The target is a DUF385 domain-containing protein from Archaea.

Target sequence: MKISEELFRPILVTKGRKTGKEHSVMLRAVNHNGKIYFSRHRPDGDWFQNAIINSQVKVQYNGTVFTGHAKLVEDEELNKKISELKYPGEERAKEKRVTIEVTLD

Starting minibinder: QNETFDYKDLLEDVFYKVLDKLIKYAKFPEVRNSKEYKKLVKEFNKFKKRYDKAEDTKTPDKELIKMIKEGEKLLKKVLKAFGEYDLLQ

Computed backbone of the complex, before any changes:
């Protein structure tokens, strides 16, 4: 099973870093080279911190639940590319963001 | 504190919609020199300060939703005043 859309709005499910309980948030995401990317301006958001601390995540889309593993994107060129794909042709694509990469199981 | 929807992303969408229109309409000298345009730019600058602060701090979803509504109202004002210039390029 795979997700064919390049830009889509799935639910990212992370485990709370304090409680261990699952938390769900609907985010704009990029599907690029078979992996799913989530970004935000600042690293202090709960879903971002949760995913960095506990890499086991789920992506829910169109009634299907995909399990996967998250990691921080440390490649600046990839980070820029994801922002360009997320906001094609827009000035905000140039703004610095932090990004996680999800590899689906 | 757990987010359920990314209201900052929606606020960003509204912010750039207003900015893009103001930039486009400023290309016409009779617009950028008008009192109405300068008034709307002042309103936008106040909105921008709040937008920038929301990016730098944790802002409750209720405040983000209020800001989204305020941005939509500002967009309506800009379009009412200068939307005809969309036809001129």
């Amino acid at each position: 099973m795979k997700i064919s859309e390049e830009l889509f709005r799935p639910i990212l499910v992370t485990k709370g870093r304090k409680t261990g309980k699952e938390h769900s948030v609907m985010l704009r995401a990029v599907n690029h080279n078979g992996k799913i990317y989530f970004s935000r301006h600042r690293p202090d958001g709960d879903w971002f911190q949760n995913a960095i601390i506990n890499s086991q995540v789920k992506v829910q889309y169109n009634g299907t639940v995909f399990t996967g593993h998250a990691k921080l994107v440390e490649d600046e060129e990839l980070n820029k590319k994801i922002s360009e794909l997320k906001y094609p042709g827009e000035e905000r694509a140039k703004e610095k963001r932090v990004t996680i990469e999800v590899t689906l199981d | 504190q757990n987010e359920t929807f990314d209201y900052k992303d929606l606020l960003e969408d509204v912010f750039y919609k207003v900015l893009d229109k103001l930039i486009k309409y400023a290309k016409f000298p009779e617009v950028r020199n008008s009192k109405e345009y300068k008034k709307l730019v002042k309103e936008f600058n106040k909105f921008k300060k709040r937008y920038d602060k929301a990016e730098d701090t944790k802002t409750p979803d209720k405040e983000l939703i209020k800001m989204i509504k305020e941005g939509e109202k500002l967009l309506k004002k800009v379009l009412k005043a200068f939307g005809e210039y969309d036809l001129l390029q």

All structures here are computed, and every effect on binding is an estimate that has not been tested by experiment.

## Mutant 1: Q1K and K58Y

The starting design is our template, and it keeps that role until a mutant outranks it. Both substitutions fall in binder loops: Q1 has a backbone hydrogen bond with target D46, and K58 grazes the same residue. Incorporating Q1K and K58Y is predicted to reduce affinity. The mutant has no reliable placement on the target, so we cannot read its new contacts or tell which substitution is responsible.

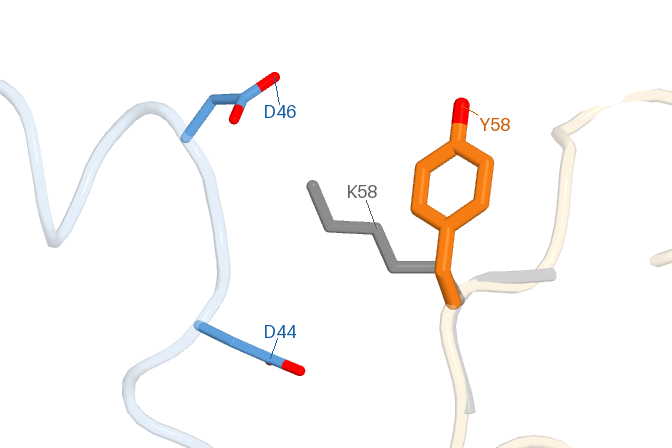
K58Y laid onto the template's pose near target D44 and D46, with the old side chain in gray, the new one in orange and target residues in blue. Here and below, any dashes link polar atoms that lie close in one sampled model; the discussion ignores those that don't recur across predictions.

## Mutant 2: E3Y and D9Y

Binder loop residue E3 lightly touches target S24, V25 and W47. D9, in the binder's first helix, forms salt bridges with target R9 and R28 and a hydrogen bond with Y87. For this mutant, we'd expect binding to be weaker than the template's. No dependable bound structure emerges. Tyrosine cannot replace the charge of D9, a plausible cause, although E3Y may contribute.

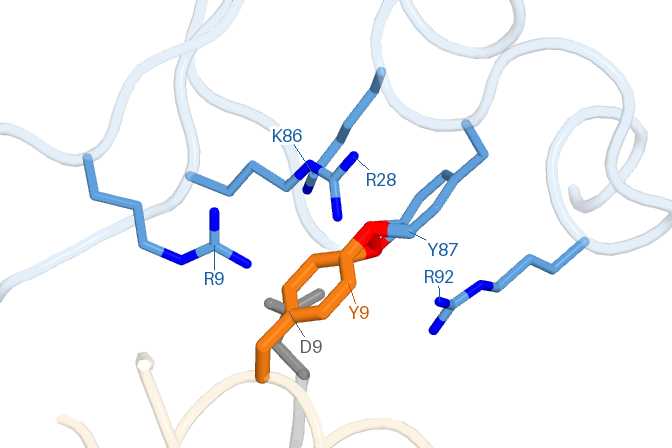
D9Y among target R9, R28, K86, Y87 and R92.

## Mutant 3: D13L and E55A

D13, in the binder's first helix, pairs with target R28 and R92, while E55, in its third helix, hydrogen-bonds to target H41. Set against the template, the mutant shows inferior predicted binding. Its contacts are uncertain, but neither leucine nor alanine has a side chain able to keep those polar interactions.

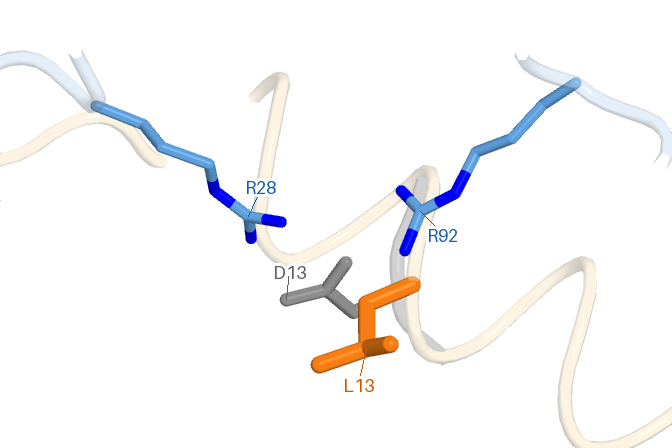
D13L overlaid on the template's pose beside target R28 and R92.

## Mutant 4: F5V and E55Q

Binder loop residue F5 rests against target R9 and M26, and binder E55 is the partner of target H41. Incorporating F5V and E55Q is expected to lower affinity. The complex is poorly defined. Glutamine can still form hydrogen bonds, so suspicion leans toward the lost phenyl ring, but the two effects are not separated.

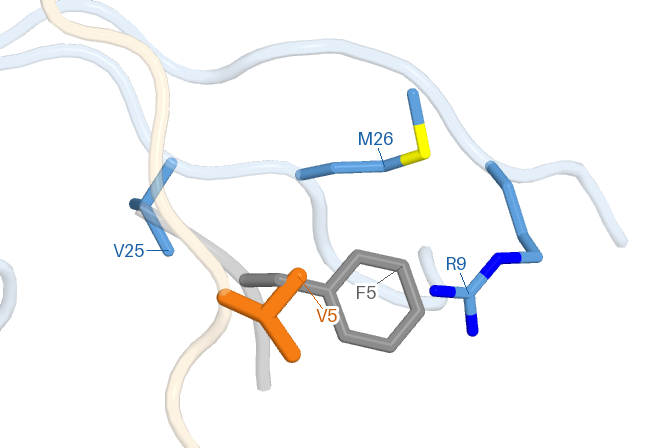
F5V next to target R9, V25 and M26.

## Mutant 5: D6Y and K58R

Binder loop residue D6 pairs its backbone with that of target M26 and leans on L27. Binder K58 only brushes target D46. Here we'd expect weaker binding than the template's. With no trustworthy model of the complex, the cause stays open. K58R conserves charge, making the swap of a small acid for a bulky ring the likelier problem.

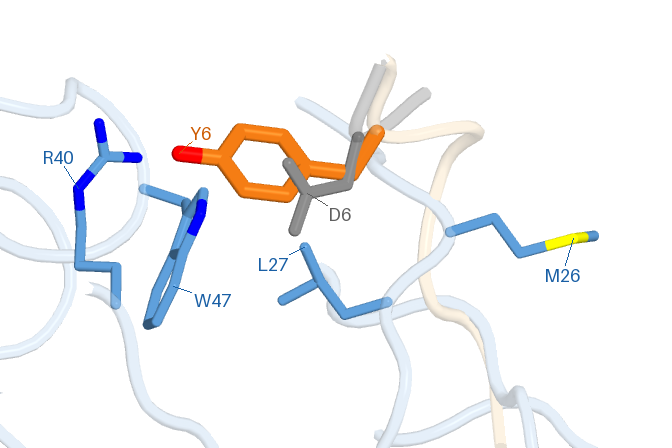
D6Y placed on the template's pose with target M26, L27, R40 and W47.

## Mutant 6: D9A and Y16N

Both positions lie in the binder's first helix. D9 engages target R9, R28 and Y87, while Y16 lies against target R92 and E95 and hydrogen-bonds to the latter. Compared with the template, the mutant's computed binding is inferior. It adopts no clear position on the target. Alanine removes a charge and asparagine removes a broad packing surface, and either loss could matter.

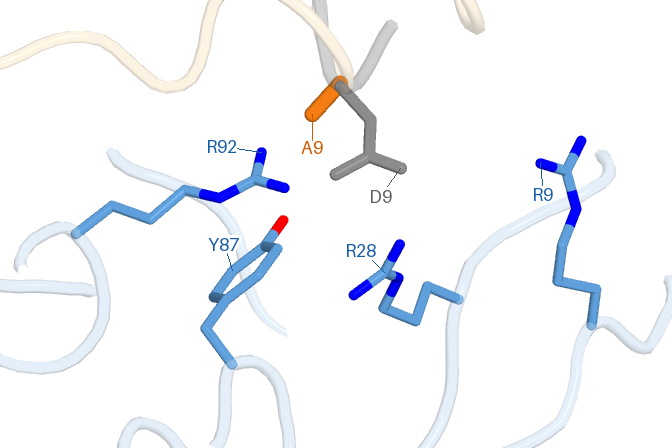
D9A with target R9, R28, Y87 and R92.

## Mutant 7: F5I and K58Y

In the binder's loops, F5 contacts target R9 and M26, and K58 sits at the edge of target D46. Incorporating F5I and K58Y is predicted to weaken binding. The new contacts cannot be assigned. Isoleucine, like valine in mutant 4, is hydrophobic but branched, so this site may prefer a flat ring. Both mutants, however, carry a second substitution.

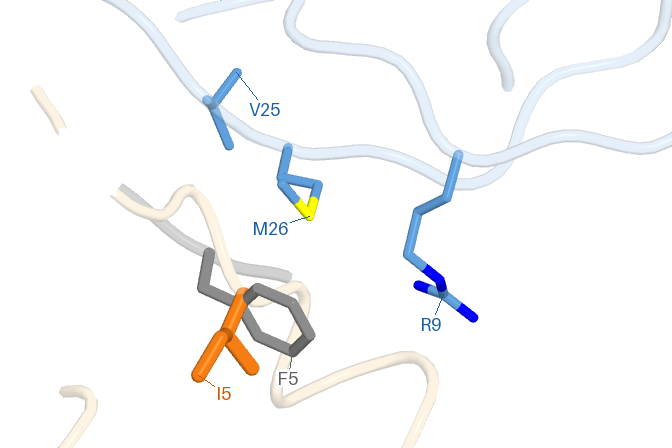
F5I superimposed on the template's pose near target R9, V25 and M26.

## Mutant 8: Y16E and K58R

Binder Y16 covers target R92 and hydrogen-bonds to E95, whereas binder K58 hardly reaches target D46. We'd expect this mutant to bind less tightly than the template. Its bound arrangement is unresolved. Glutamate might attract target R92, but it gives up the ring and would bring negative charge close to target E95.

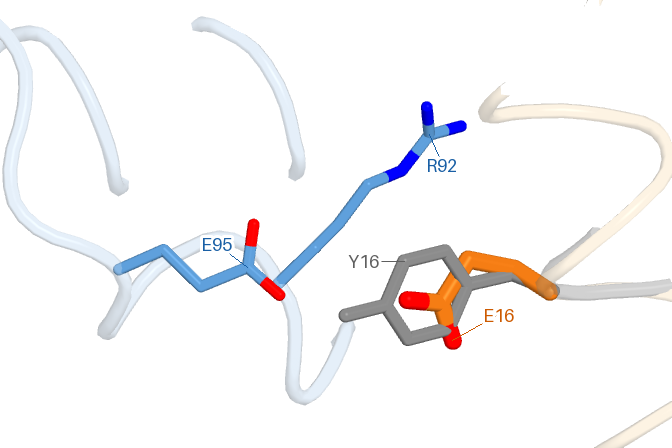
Y16E laid onto the template's pose beside target R92 and E95.

## Mutant 9: Q1Y and D9Q

Binder Q1 has its backbone hydrogen bond with target D46, and binder D9 interacts with target R9, R28 and Y87. Against the template, modeled binding comes out inferior. No convincing complex is obtained. Glutamine is polar but neutral, which suggests that hydrogen bonding alone may not suffice at binder position 9, though Q1Y could also be costly.

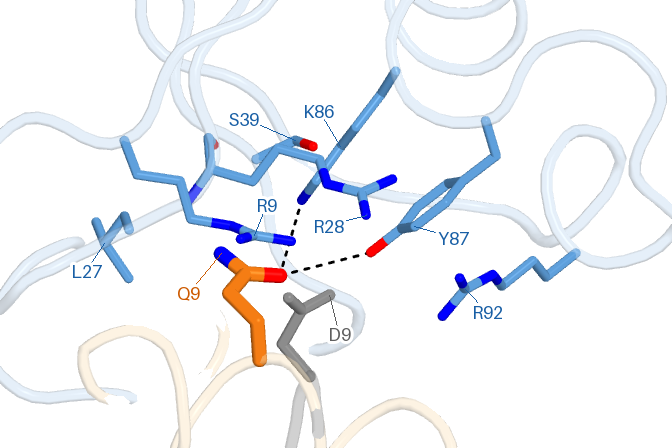
D9Q surrounded by target residues including R9, R28, K86 and Y87.

## Mutant 10: D9Y and Y16E

This pair exchanges the places of an acid and a ring along the binder's first helix, where D9 faces target R9, R28 and Y87, and Y16 faces target R92 and E95. Incorporating both substitutions is expected to reduce affinity. The binder's placement is unreliable. Its net charge is unchanged, so where the charge sits probably matters more than the total.

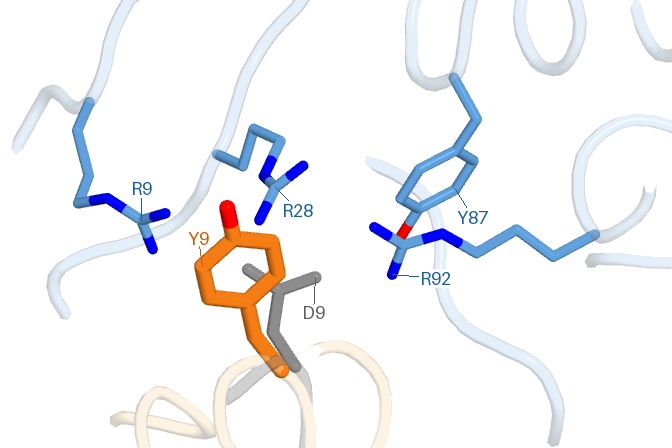
D9Y overlaid on the template's pose with target R9, R28, Y87 and R92.

## Mutant 11: E12L and D56E

E12, in the binder's first helix, forms salt bridges with target R92 and R97 but also lies near the like charge of E95. D56, in the binder's third helix, skims target R42. We'd expect binding to be weaker than the template's. No firm contacts can be read. Leucine would relieve the repulsion, but losing the salt bridges probably costs more.

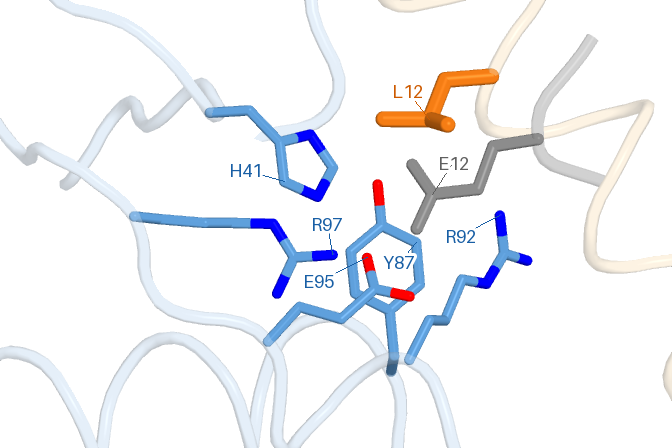
E12L among target H41, Y87, R92, E95 and R97.

## Mutant 12: N2Y and D9E

Binder loop residue N2 makes only glancing contact with target D46, and binder D9 is held by target R9, R28 and Y87. Set against the template, the mutant shows far superior predicted binding. It becomes the template, carrying both substitutions forward.

Binder E9 keeps the salt bridge to target R9 and gains one to K86. It gives up the Y87 hydrogen bond and the R28 salt bridge, instead lying along R28 and hydrogen-bonding to its backbone. Binder Y2 pairs backbone to backbone with target S24.

Neighbors adjust too. Binder D6 leaves target M26 and L27 for a salt bridge with R40 and a hydrogen bond with W47, and binder K8 is no longer close to the like charge of target R40. Glutamate's extra methylene may let the binder seat itself better while retaining the charge, although N2Y may share the credit.

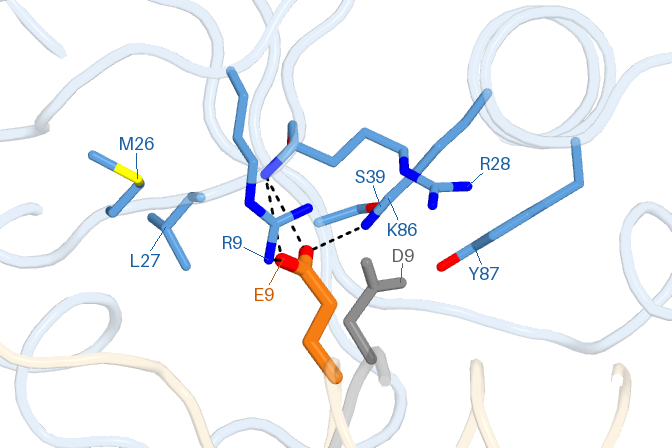
D9E with target residues including R9, R28, K86 and Y87.

## Mutant 13: E3R and D56S

In the new template, binder E3 lies against target I11, and binder D56 just reaches target R42. Incorporating E3R and D56S is predicted to reduce affinity sharply. The mutant has no well-defined bound position. Both substitutions make the binder more positive, which may be unfavorable against such an arginine-rich surface.

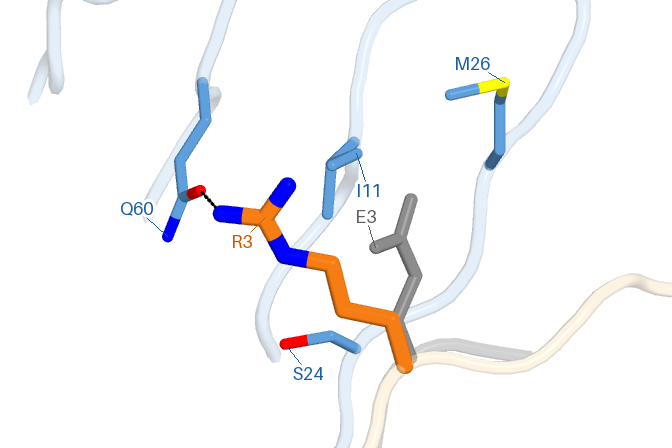
E3R near target I11, S24, M26 and Q60.

## Mutant 14: E9L and E55L

Binder E9 bridges target R9 and K86 and bonds to the R28 backbone, while binder E55 hydrogen-bonds to target H41. For this mutant, we'd expect much weaker binding than the template's. Its interface cannot be modeled with confidence. Leucine offers similar bulk without the polar interactions, and the loss at binder position 9 is plausibly the greater one.

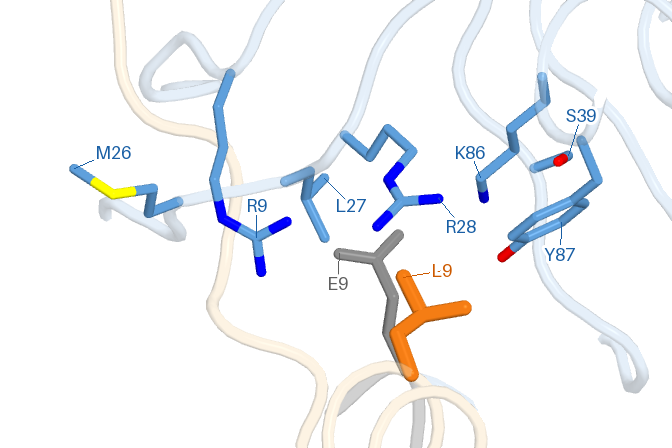
E9L placed on the template's pose among target residues including R9, R28, K86 and Y87.

## Mutant 15: Y2N and E3F

Binder Y2, whose backbone pairs with target S24, returns to asparagine. Binder E3, which touches target I11, becomes phenylalanine. Compared with the template, computed binding is far superior, and this mutant takes over as the template.

Binder F3 spreads across target I11, S24 and M26, all strand residues. Binder N2 now only grazes target S24, and binder T4 loses a hydrogen bond from its side chain to the S24 backbone. The likely gain comes from covering the nonpolar I11 and M26 side chains with a ring in place of a charge, though E3F is never tried alone. The tyrosine at this position in mutant 2 came with the loss of binder D9, which may have masked any benefit.

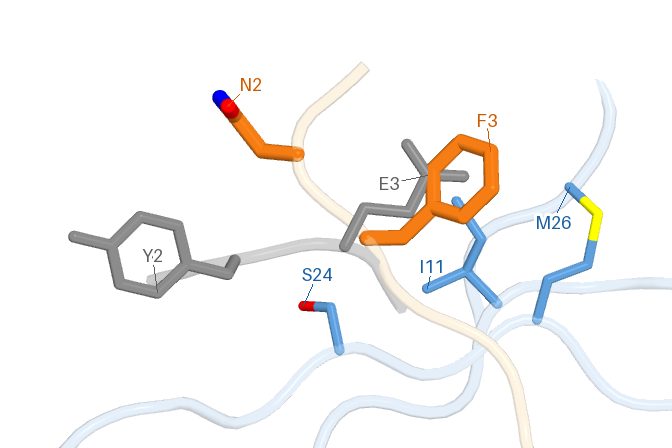
E3F and Y2N beside target I11, S24 and M26.

## Mutant 16: E55D and D56R

In the binder's third helix, E55 hydrogen-bonds to target H41 and D56 makes marginal contact with target R42. We'd expect binding on par with the template's, so neither substitution is kept. Binder D55 preserves the bond to target H41, and R56 remains at the fringe of target R42. The charge reversal is probably tolerated because that contact is so slight.

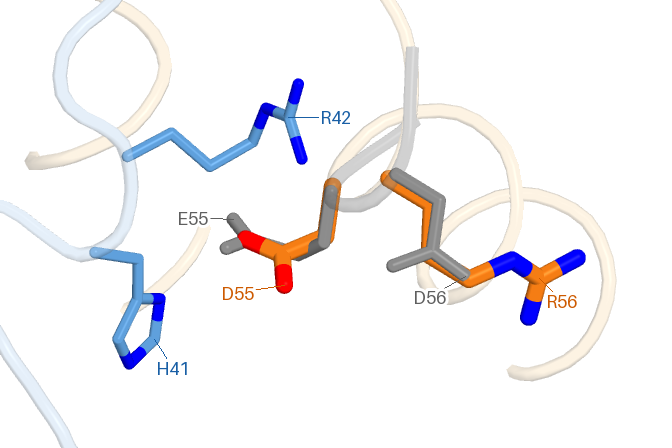
E55D and D56R with target H41 and R42.

## Mutant 17: D6V and E12R

Binder D6 pairs with target R40 and both touches and hydrogen-bonds to W47. Binder E12 rests on target H41 and R92 and forms salt bridges with R92 and R97. Incorporating D6V and E12R is expected to cut affinity greatly. No credible bound structure results. Valine cannot form a salt bridge, and arginine would face the target's own arginines, so either could be damaging.

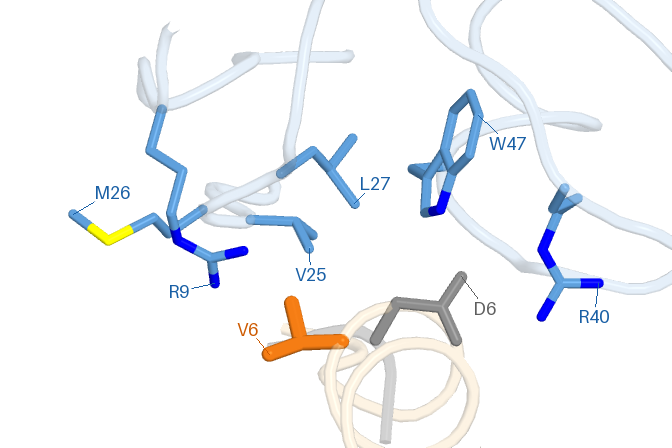
D6V superimposed on the template's pose near target residues including M26, R40 and W47.

## Mutant 18: T4I and Y16D

Binder loop residue T4 pairs its backbone with those of target S24 and M26. Binder Y16 lies on target R92 and hydrogen-bonds to E95. We'd expect far weaker binding than the template's. The new contacts are undetermined. Isoleucine could in principle keep the backbone bonds, whereas aspartate loses the ring and may repel target E95. This points to Y16D without isolating it.

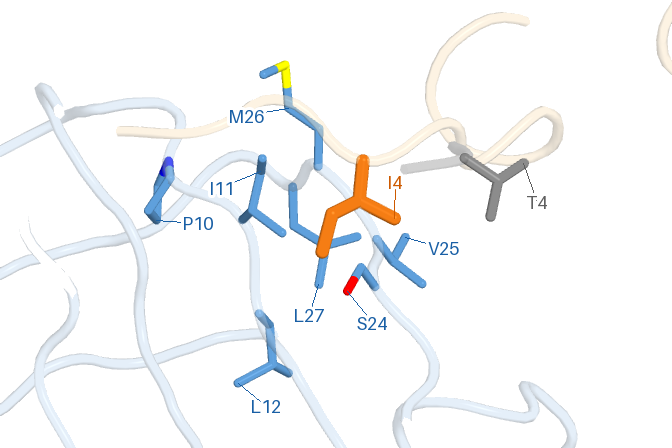
T4I laid onto the template's pose beside target residues including I11, S24, V25 and M26.

## Mutant 19: E12D and E63K

Binder E12 contacts target H41 and pairs with R92 and R97. E63, in the binder's fourth helix, has no consistent contact with the target. Set against the template, the mutant shows inferior predicted binding.

Binder D12 only brushes target H41 and R92, and its salt bridges are gone. Elsewhere, binder E55 loses its bond to target H41, binder D56 gains a salt bridge to target R40 while nearing the like charge of D44, and binder T57 settles against target D44. Aspartate seems too short for this site, although an effect of E63K cannot be excluded.

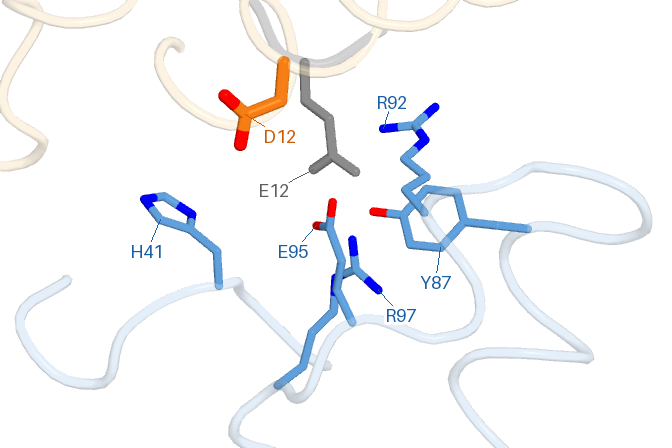
E12D among target H41, Y87, R92, E95 and R97.

## What the predictions favor

The best design overall is mutant 15, which differs from the start by E3F and D9E and is predicted to bind far more strongly, with a confidently modeled interface.

Final sequence: QNFTFDYKELLEDVFYKVLDKLIKYAKFPEVRNSKEYKKLVKEFNKFKKRYDKAEDTKTPDKELIKMIKEGEKLLKKVLKAFGEYDLLQ

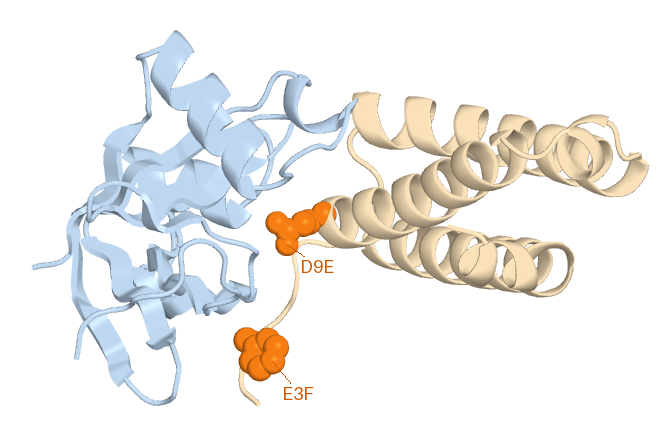
The whole final complex, with the target in pale blue, the binder in pale orange and side chains that differ from the start as orange spheres.

The predictions favor acids that can reach the target's basic residues. Binder D6 pairs with target R40, binder E9 with target R9 and K86, binder E12 with target R92 and R97, and binder D13 with target R28 and R92. Length appears to matter along with charge, since designs with glutamate at positions 9 and 12 outrank those with aspartate.

Along the target's strands, the models favor aromatic packing and backbone pairing: binder F3 over target I11, S24 and M26, binder F5 on target M26, and the T4 backbone bonded to target S24 and M26. At binder position 16, tyrosine supplies a ring for target R92 and a hydrogen bond for E95. The binder's third helix looks more permissive, accepting aspartate at 55 together with arginine at 56.

Because the substitutions come in pairs, these preferences are inferences. Taken together, the predictions argue against neutralizing or reversing the binder's acids at 6, 9, 12 and 13, shortening those at 9 and 12, or replacing the rings at 3, 5 and 16 with smaller or charged side chains.